The target was xylan 1,4-beta-xylosidase from Bacillota, possibly a single domain of it.

Target sequence: MFKITKWCAAITDSGKDETIAKKPKGLDYKFRLLDDDGIIYAYGYSDDNDSEEAFAPLDRYQPDYGCTEIQYKNPETGKYETL

Starting nanobody, numbered sequentially rather than by an antibody scheme: QVQLQESGGGLVQAGGSLRLSCAASGTRISLYEMGWYRQAPGKQREWVAGIEIDGDTYYADFVKGRFTISRDNAKNTVFLQMNSLKPEDTAVYYCNREAVKEGYRPLPWGKGTQVTVSS

Structure prediction before any mutation:
Amino acid sequence: MFKITKWCAAITDSGKDETIAKKPKGLDYKFRLLDDDGIIYAYGYSDDNDSEEAFAPLDRYQPDYGCTEIQYKNPETGKYETL
Amino acid sequence: QVQLQESGGGLVQAGGSLRLSCAASGTRISLYEMGWYRQAPGKQREWVAGIEIDGDTYYADFVKGRFTISRDNAKNTVFLQMNSLKPEDTAVYYCNREAVKEGYRPLPWGKGTQVTVSS
């Protein structure tokens, strides 16, 4: 289970970031979606960061926007890591 | 043409404060996670601080508690508030996009802004 919290300016019709939700209760793993040029398209939260289901946000939105990579934030370092 | 212009450096005594600015043109910094870097003579450029597009900030161990990164997307500008400065903070400071993946392409580097901290 996952939820997008922010759509980034790169893909919004307005050309501005669109925060659409707060961090959901029970979804503890922050992720971001990005393209091959490292442009960030979205931020969200998931309950899965290490199984096949951790790809669900990428699988859902790649057809819509062309993002090619999902990264999860390591809670100990604060750095994003490619899944 | 993408250009980054750093400013706000100068000579300051240890314990003092400076606020650096990085004005961008030819792009929107709202597209990027942005960061500050520094380079002392004879050393490699090192990462100092970063800010995510959604506003989360993070810092190198040597600066946490003393520096604050921020951004103003309407002004297309990134800031670094530096407090409790030490002589070892003496360097040229640069802004750029964060290295978000292998093979990323940095924006063209600016000239930087010199920070000199006297004891």

All structures and binding effects described here are model predictions, not experimental findings.

The first variant carried E52->Q in CDR2, where the glutamate formed salt bridges with target K30 and K73, lay against Y43 and Y80, and hydrogen-bonded to Y80. The mutation was expected to weaken the complex, so the starting sequence remained the working design. Glutamine still touched target Y80 and bonded to the G78 backbone, but the salt bridges disappeared and contacts elsewhere shifted. A neutral amide was probably a poor substitute for a charge between lysines.

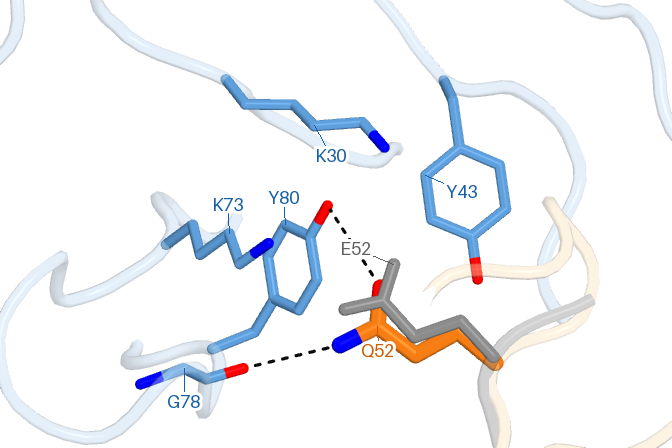
E52->Q beside target K30, Y43, K73, G78 and Y80, with the old side chain gray, the new one orange and target residues blue. The close-ups each come from a single predicted structure, whose polar contacts are dashed; the text goes by what most predictions agree on, which may be fewer bonds.

S30->R + V100->I changed a CDR1 serine with no steady target contact and a CDR3 valine that rested against target R32, L34 and G38, its backbone bonded to Q71. Predicted binding trailed that of the working design. The variant could not be placed reliably, leaving no contacts to explain the loss.

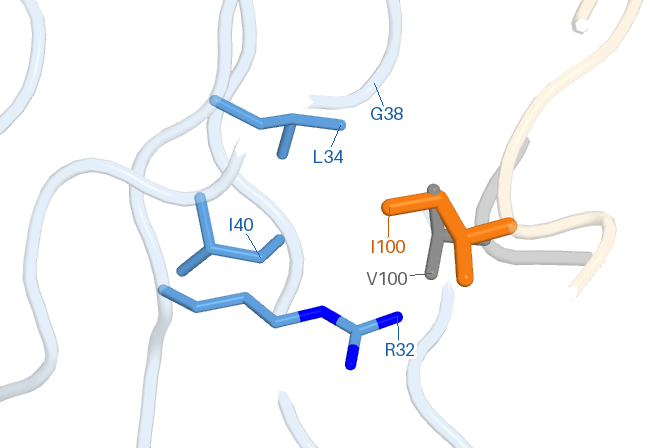
V100->I with target R32, L34, G38 and I40.

E52->R + I53->V replaced the lysine-paired glutamate and its CDR2 neighbor, which sat against target C8, I40 and Y43 and made a backbone hydrogen bond to Y43. The modelled interaction lost much of its strength. No dependable pose emerged. Arginine could have been repelled by the target lysines, although the smaller valine may also have contributed.

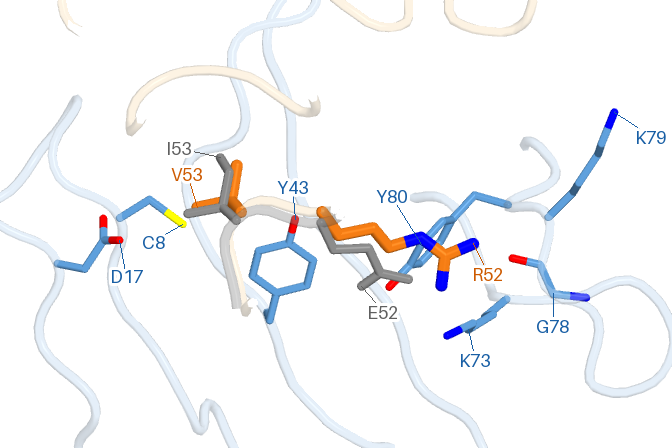
E52->R + I53->V overlaid on the earlier design's pose, near target C8, Y43, K73 and Y80.

V100->W exchanged the valine beside target R32, L34 and G38 for an aromatic residue. This greatly weakened the predicted interaction. The binding geometry became uncertain, plausibly because the indole ring was too large for the space.

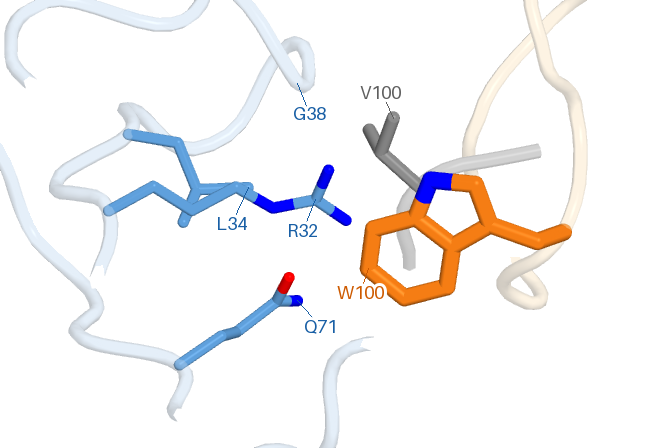
V100->W overlaid on the earlier design's pose, with target R32, L34, G38 and Q71.

V100->I was then tested alone, adding one carbon to the same valine. It was expected to weaken the complex. Isoleucine retained the valine's contacts and also reached target I40, so the contacts did not explain the decline. Together with the tryptophan result, it suggested that extra bulk was unwelcome here.

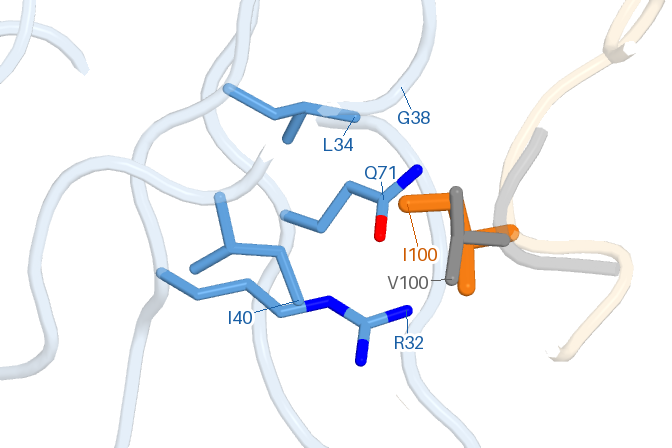
V100->I among target R32, L34, G38, I40 and Q71.

D54->I + V100->H altered that valine along with a CDR2 aspartate that touched target K6 and Y43 and formed a salt bridge with K30. Computed binding fell far behind that of the working design. The pose was unresolved, and either the lost charge or the larger ring at position 100 could have been responsible.

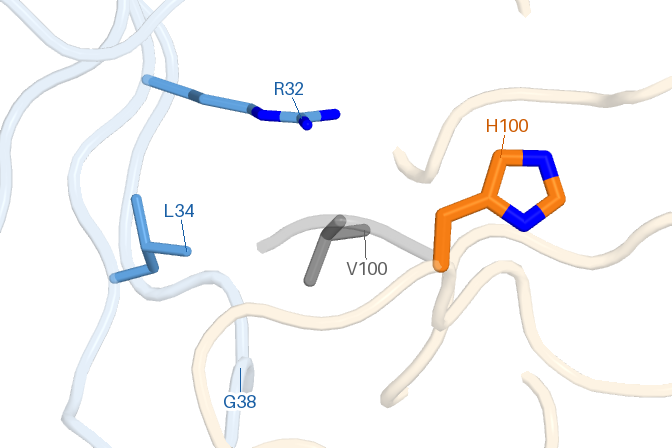
V100->H overlaid on the earlier design's pose, beside target R32, L34 and G38.

Y58->N replaced a CDR2 tyrosine that had no consistent contact with the target. The predicted interaction gained considerable strength, and this variant became the working design. Asparagine hydrogen-bonded to target K73, while binder Y32, D56 and R97 lost contacts with target I39, K73 and D37, respectively. A compact polar group apparently suited the lysine better than the aromatic ring had.

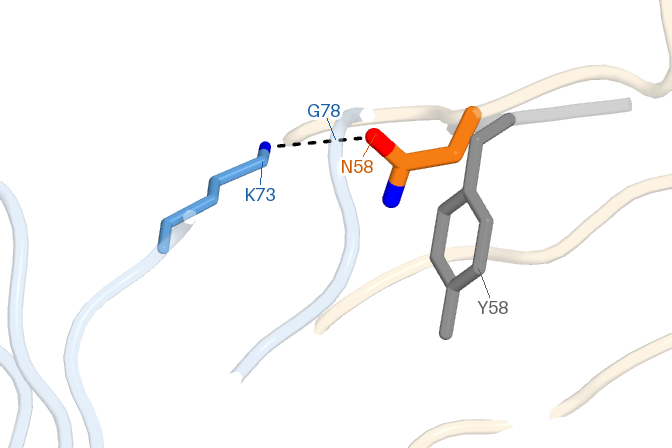
Y58->N near target K73 and G78.

R28->A + D54->A shortened a CDR1 arginine that only grazed target G15 and the aspartate paired with target K30. Together they substantially weakened the modelled interaction. A28 made no steady contact, and A54 kept target Y43 but lost K6 and K30, although binder D56 regained its bridge to K73. The missing aspartate was the likelier cause, but the mutations were not separated.

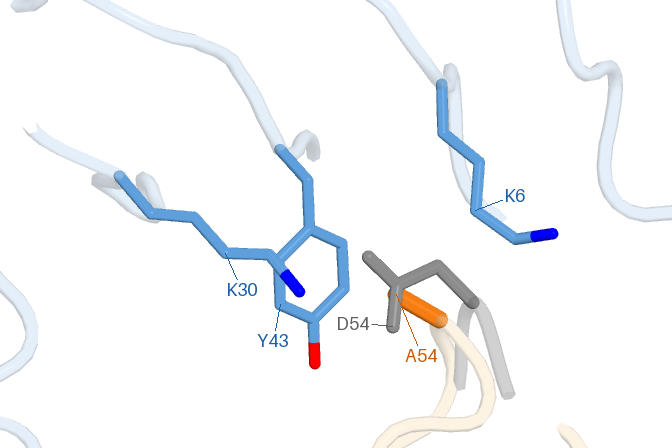
D54->A with target K6, K30 and Y43.

N58->E + V100->T changed the asparagine bonded to target K73 and the valine lying against target R32, L34 and G38. The pair was expected to strengthen the complex, and both mutations entered the working design. E58 formed a salt bridge with target K73 and touched G78. T100 traded target L34 for I40, kept the backbone bond to Q71, and added hydrogen bonds to the G38 backbone and, through its own backbone, to R32. Charge pairing and a hydroxyl on a valine-sized residue were both plausible benefits, though neither was isolated.

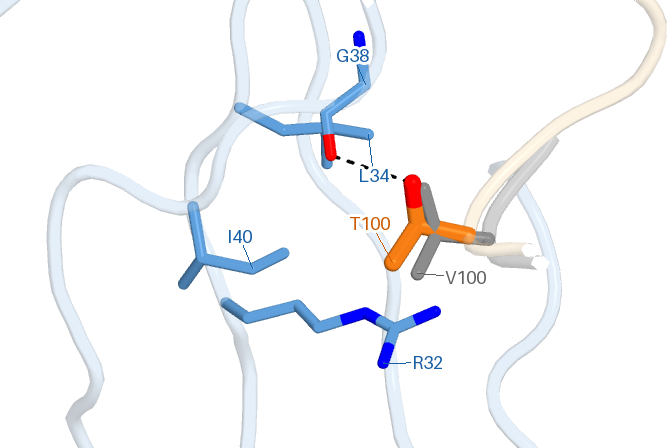
V100->T among target R32, L34, G38 and I40.

I53->L substituted an isomer for the isoleucine seated against target C8, I40 and Y43. Predicted binding fell short of the working design's. Leucine kept the same partners and the backbone bond to Y43, so the contacts offered no explanation. Isoleucine's branching may simply have fitted this surface better.

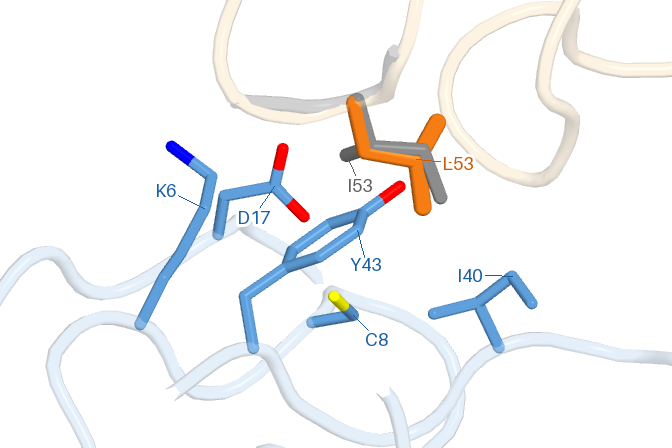
I53->L beside target C8, I40 and Y43.

S30->H + E52->W replaced a serine that now brushed target D17 and the glutamate bridging target K30 and K73. The computed interaction was far weaker than the working design's. H30 met target A9, but W52 retained only Y80. Despite some gains elsewhere, binder E58 lost its salt bridge, and I53 and T100 lost backbone bonds to target Y43 and R32. As in the other position 52 variants, removing the acid was the probable cause, though histidine's share was unknown.

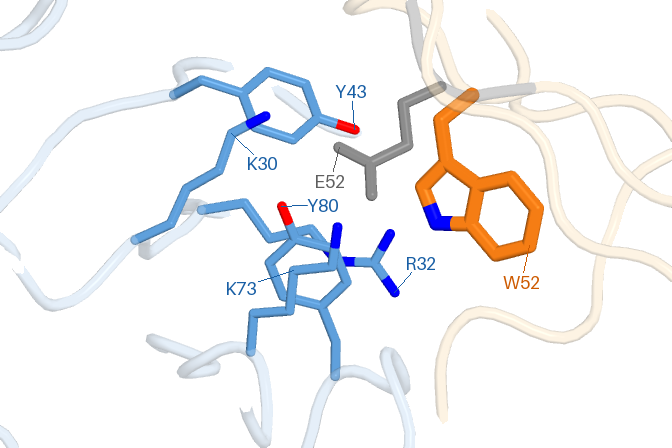
E52->W with target K30, R32, Y43, K73 and Y80.

L31->I altered a CDR1 leucine that by then made only faint contact with target A9 and A10. It weakened the predicted interaction. Isoleucine lightly touched target A9 and I39, and binder Y32 and R97 regained contacts with target I39 and G38. These changes did not account for the decline.

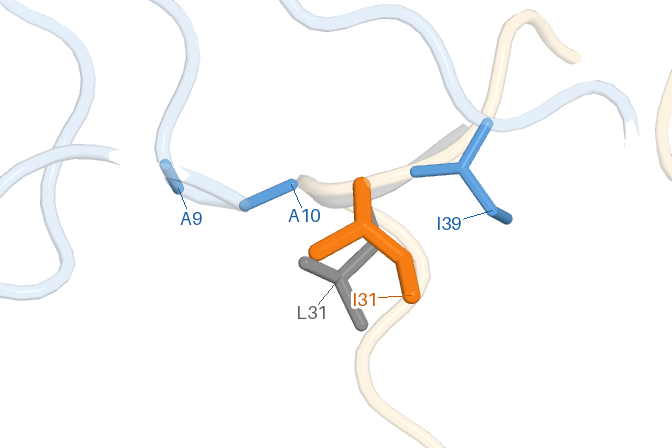
L31->I near target A9, A10 and I39.

K101->R exchanged a CDR3 lysine that lay along target L34 and G38 and formed a salt bridge with E69. The complex was expected to remain about as strong, and lysine was retained. Arginine preserved those contacts and added a bridge to target D36. This acidic patch seemed to accept either positive side chain, with no evident reward for the additional pairing.

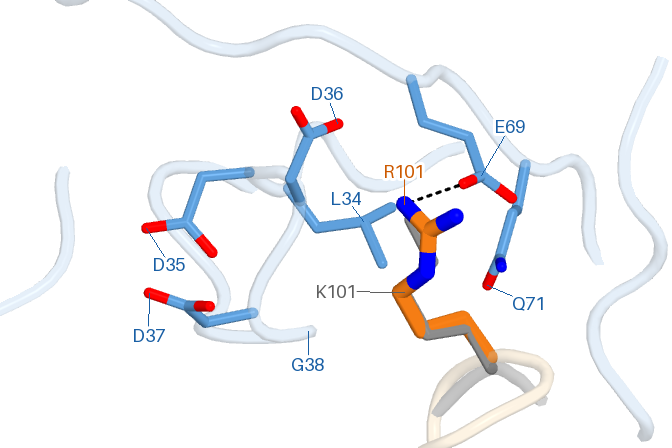
K101->R with target L34, D36, G38 and E69.

D54->T changed only the aspartate that contacted target K6, K30 and Y43. Modelled binding lagged far behind that of the working design. Threonine still touched K6 and Y43 but could not form the K30 salt bridge. Binder E33 also lost its bridge to target R32, and binder I53 left Y43, while binder Y32 and R97 gained contacts. This single mutation supported the inference that the charge at position 54 helped hold the surrounding interface in place.

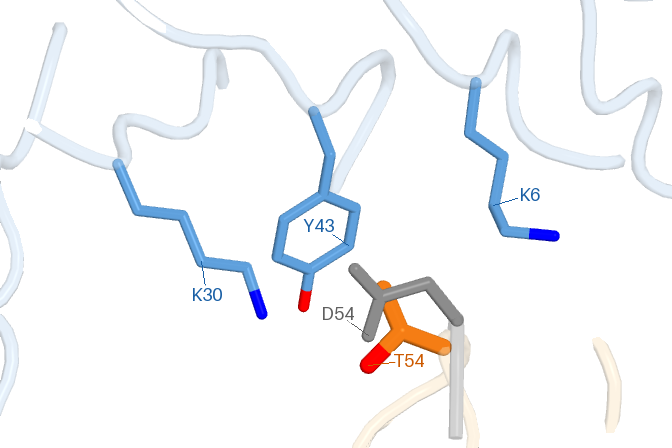
D54->T beside target K6, K30 and Y43.

L31->K + E33->D replaced the lightly engaged leucine and a CDR1 glutamate that paired with target R32 and hydrogen-bonded to Y43. The predicted interaction lost a great deal of strength. K31 found no stable partner, whereas D33 kept the glutamate's bonds and touched target I40. Among other shifts, binder T100 lost its backbone bond to target R32. The shorter acid may have strained the fit, or lysine may have been unsuitable, but the contacts did not settle which.

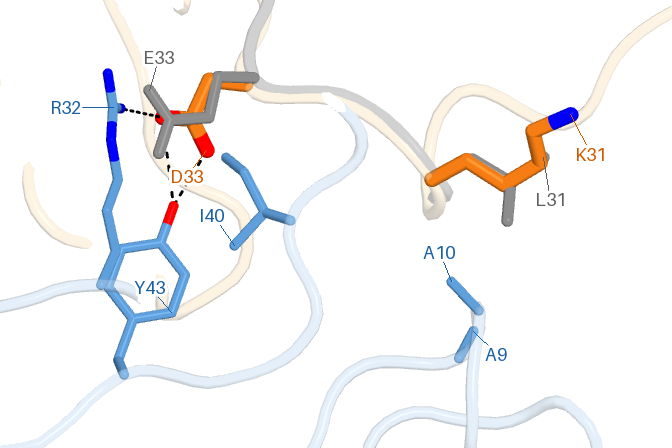
L31->K + E33->D with target A9, A10, R32, I40 and Y43.

L31->M + E58->Y changed the leucine near target A9 and A10 and the glutamate paired with target K73. The combination markedly weakened the computed interaction. M31 only skimmed target I39, and Y58 only G78. Binder Y32, D56 and R97 recovered their starting contacts with target I39, K73 and D37, while T100 lost its backbone bond to R32. Losing the link from position 58 to the lysine probably mattered, consistent with the earlier gain on removing tyrosine, although methionine could have contributed.

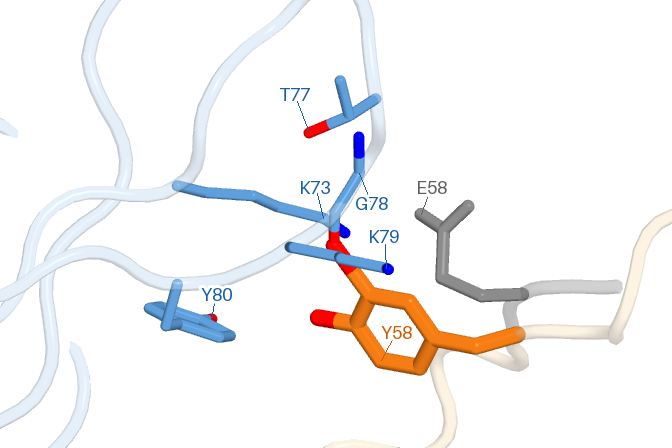
E58->Y near target K73, T77, G78, K79 and Y80.

The best design overall therefore carried Y58->E + V100->T relative to the start. It was predicted to bind far better than the starting nanobody, with a confidently modelled interface.

Final sequence: QVQLQESGGGLVQAGGSLRLSCAASGTRISLYEMGWYRQAPGKQREWVAGIEIDGDTEYADFVKGRFTISRDNAKNTVFLQMNSLKPEDTAVYYCNREATKEGYRPLPWGKGTQVTVSS

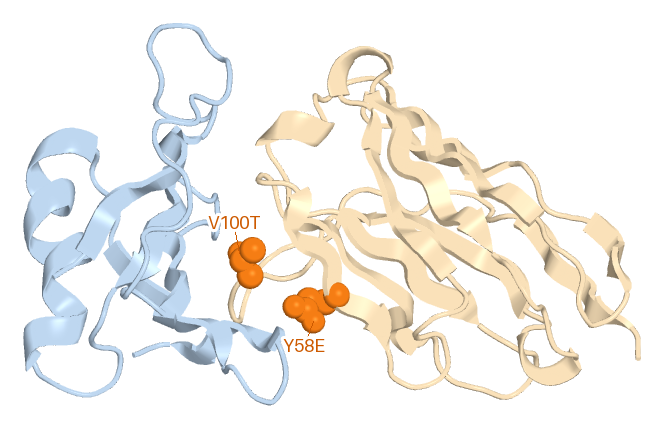
The final complex, with the target pale blue, the binder pale orange and the side chains that differ from the start shown as orange spheres.

For this target, the predictions favored an acidic CDR2 facing the lysines, with binder E52 paired with target K30 and K73, binder D54 and D56 with K30, and binder E58 with K73. Single mutations supported the need for acids at positions 52 and 54, whereas D56 was never varied. Position 58 did better with asparagine or glutamate than with tyrosine. Binder I53 was preferred against target C8, I40 and Y43, and binder E33 supplied a further acid for target R32. In CDR3, the predictions favored a small residue at position 100, with threonine able to bond to the target G38 backbone, and either lysine or arginine at position 101 facing target E69. They argued against neutralizing or reversing the charges at positions 52 and 54, enlarging position 100, or assuming that isomer swaps at L31 and I53 were harmless.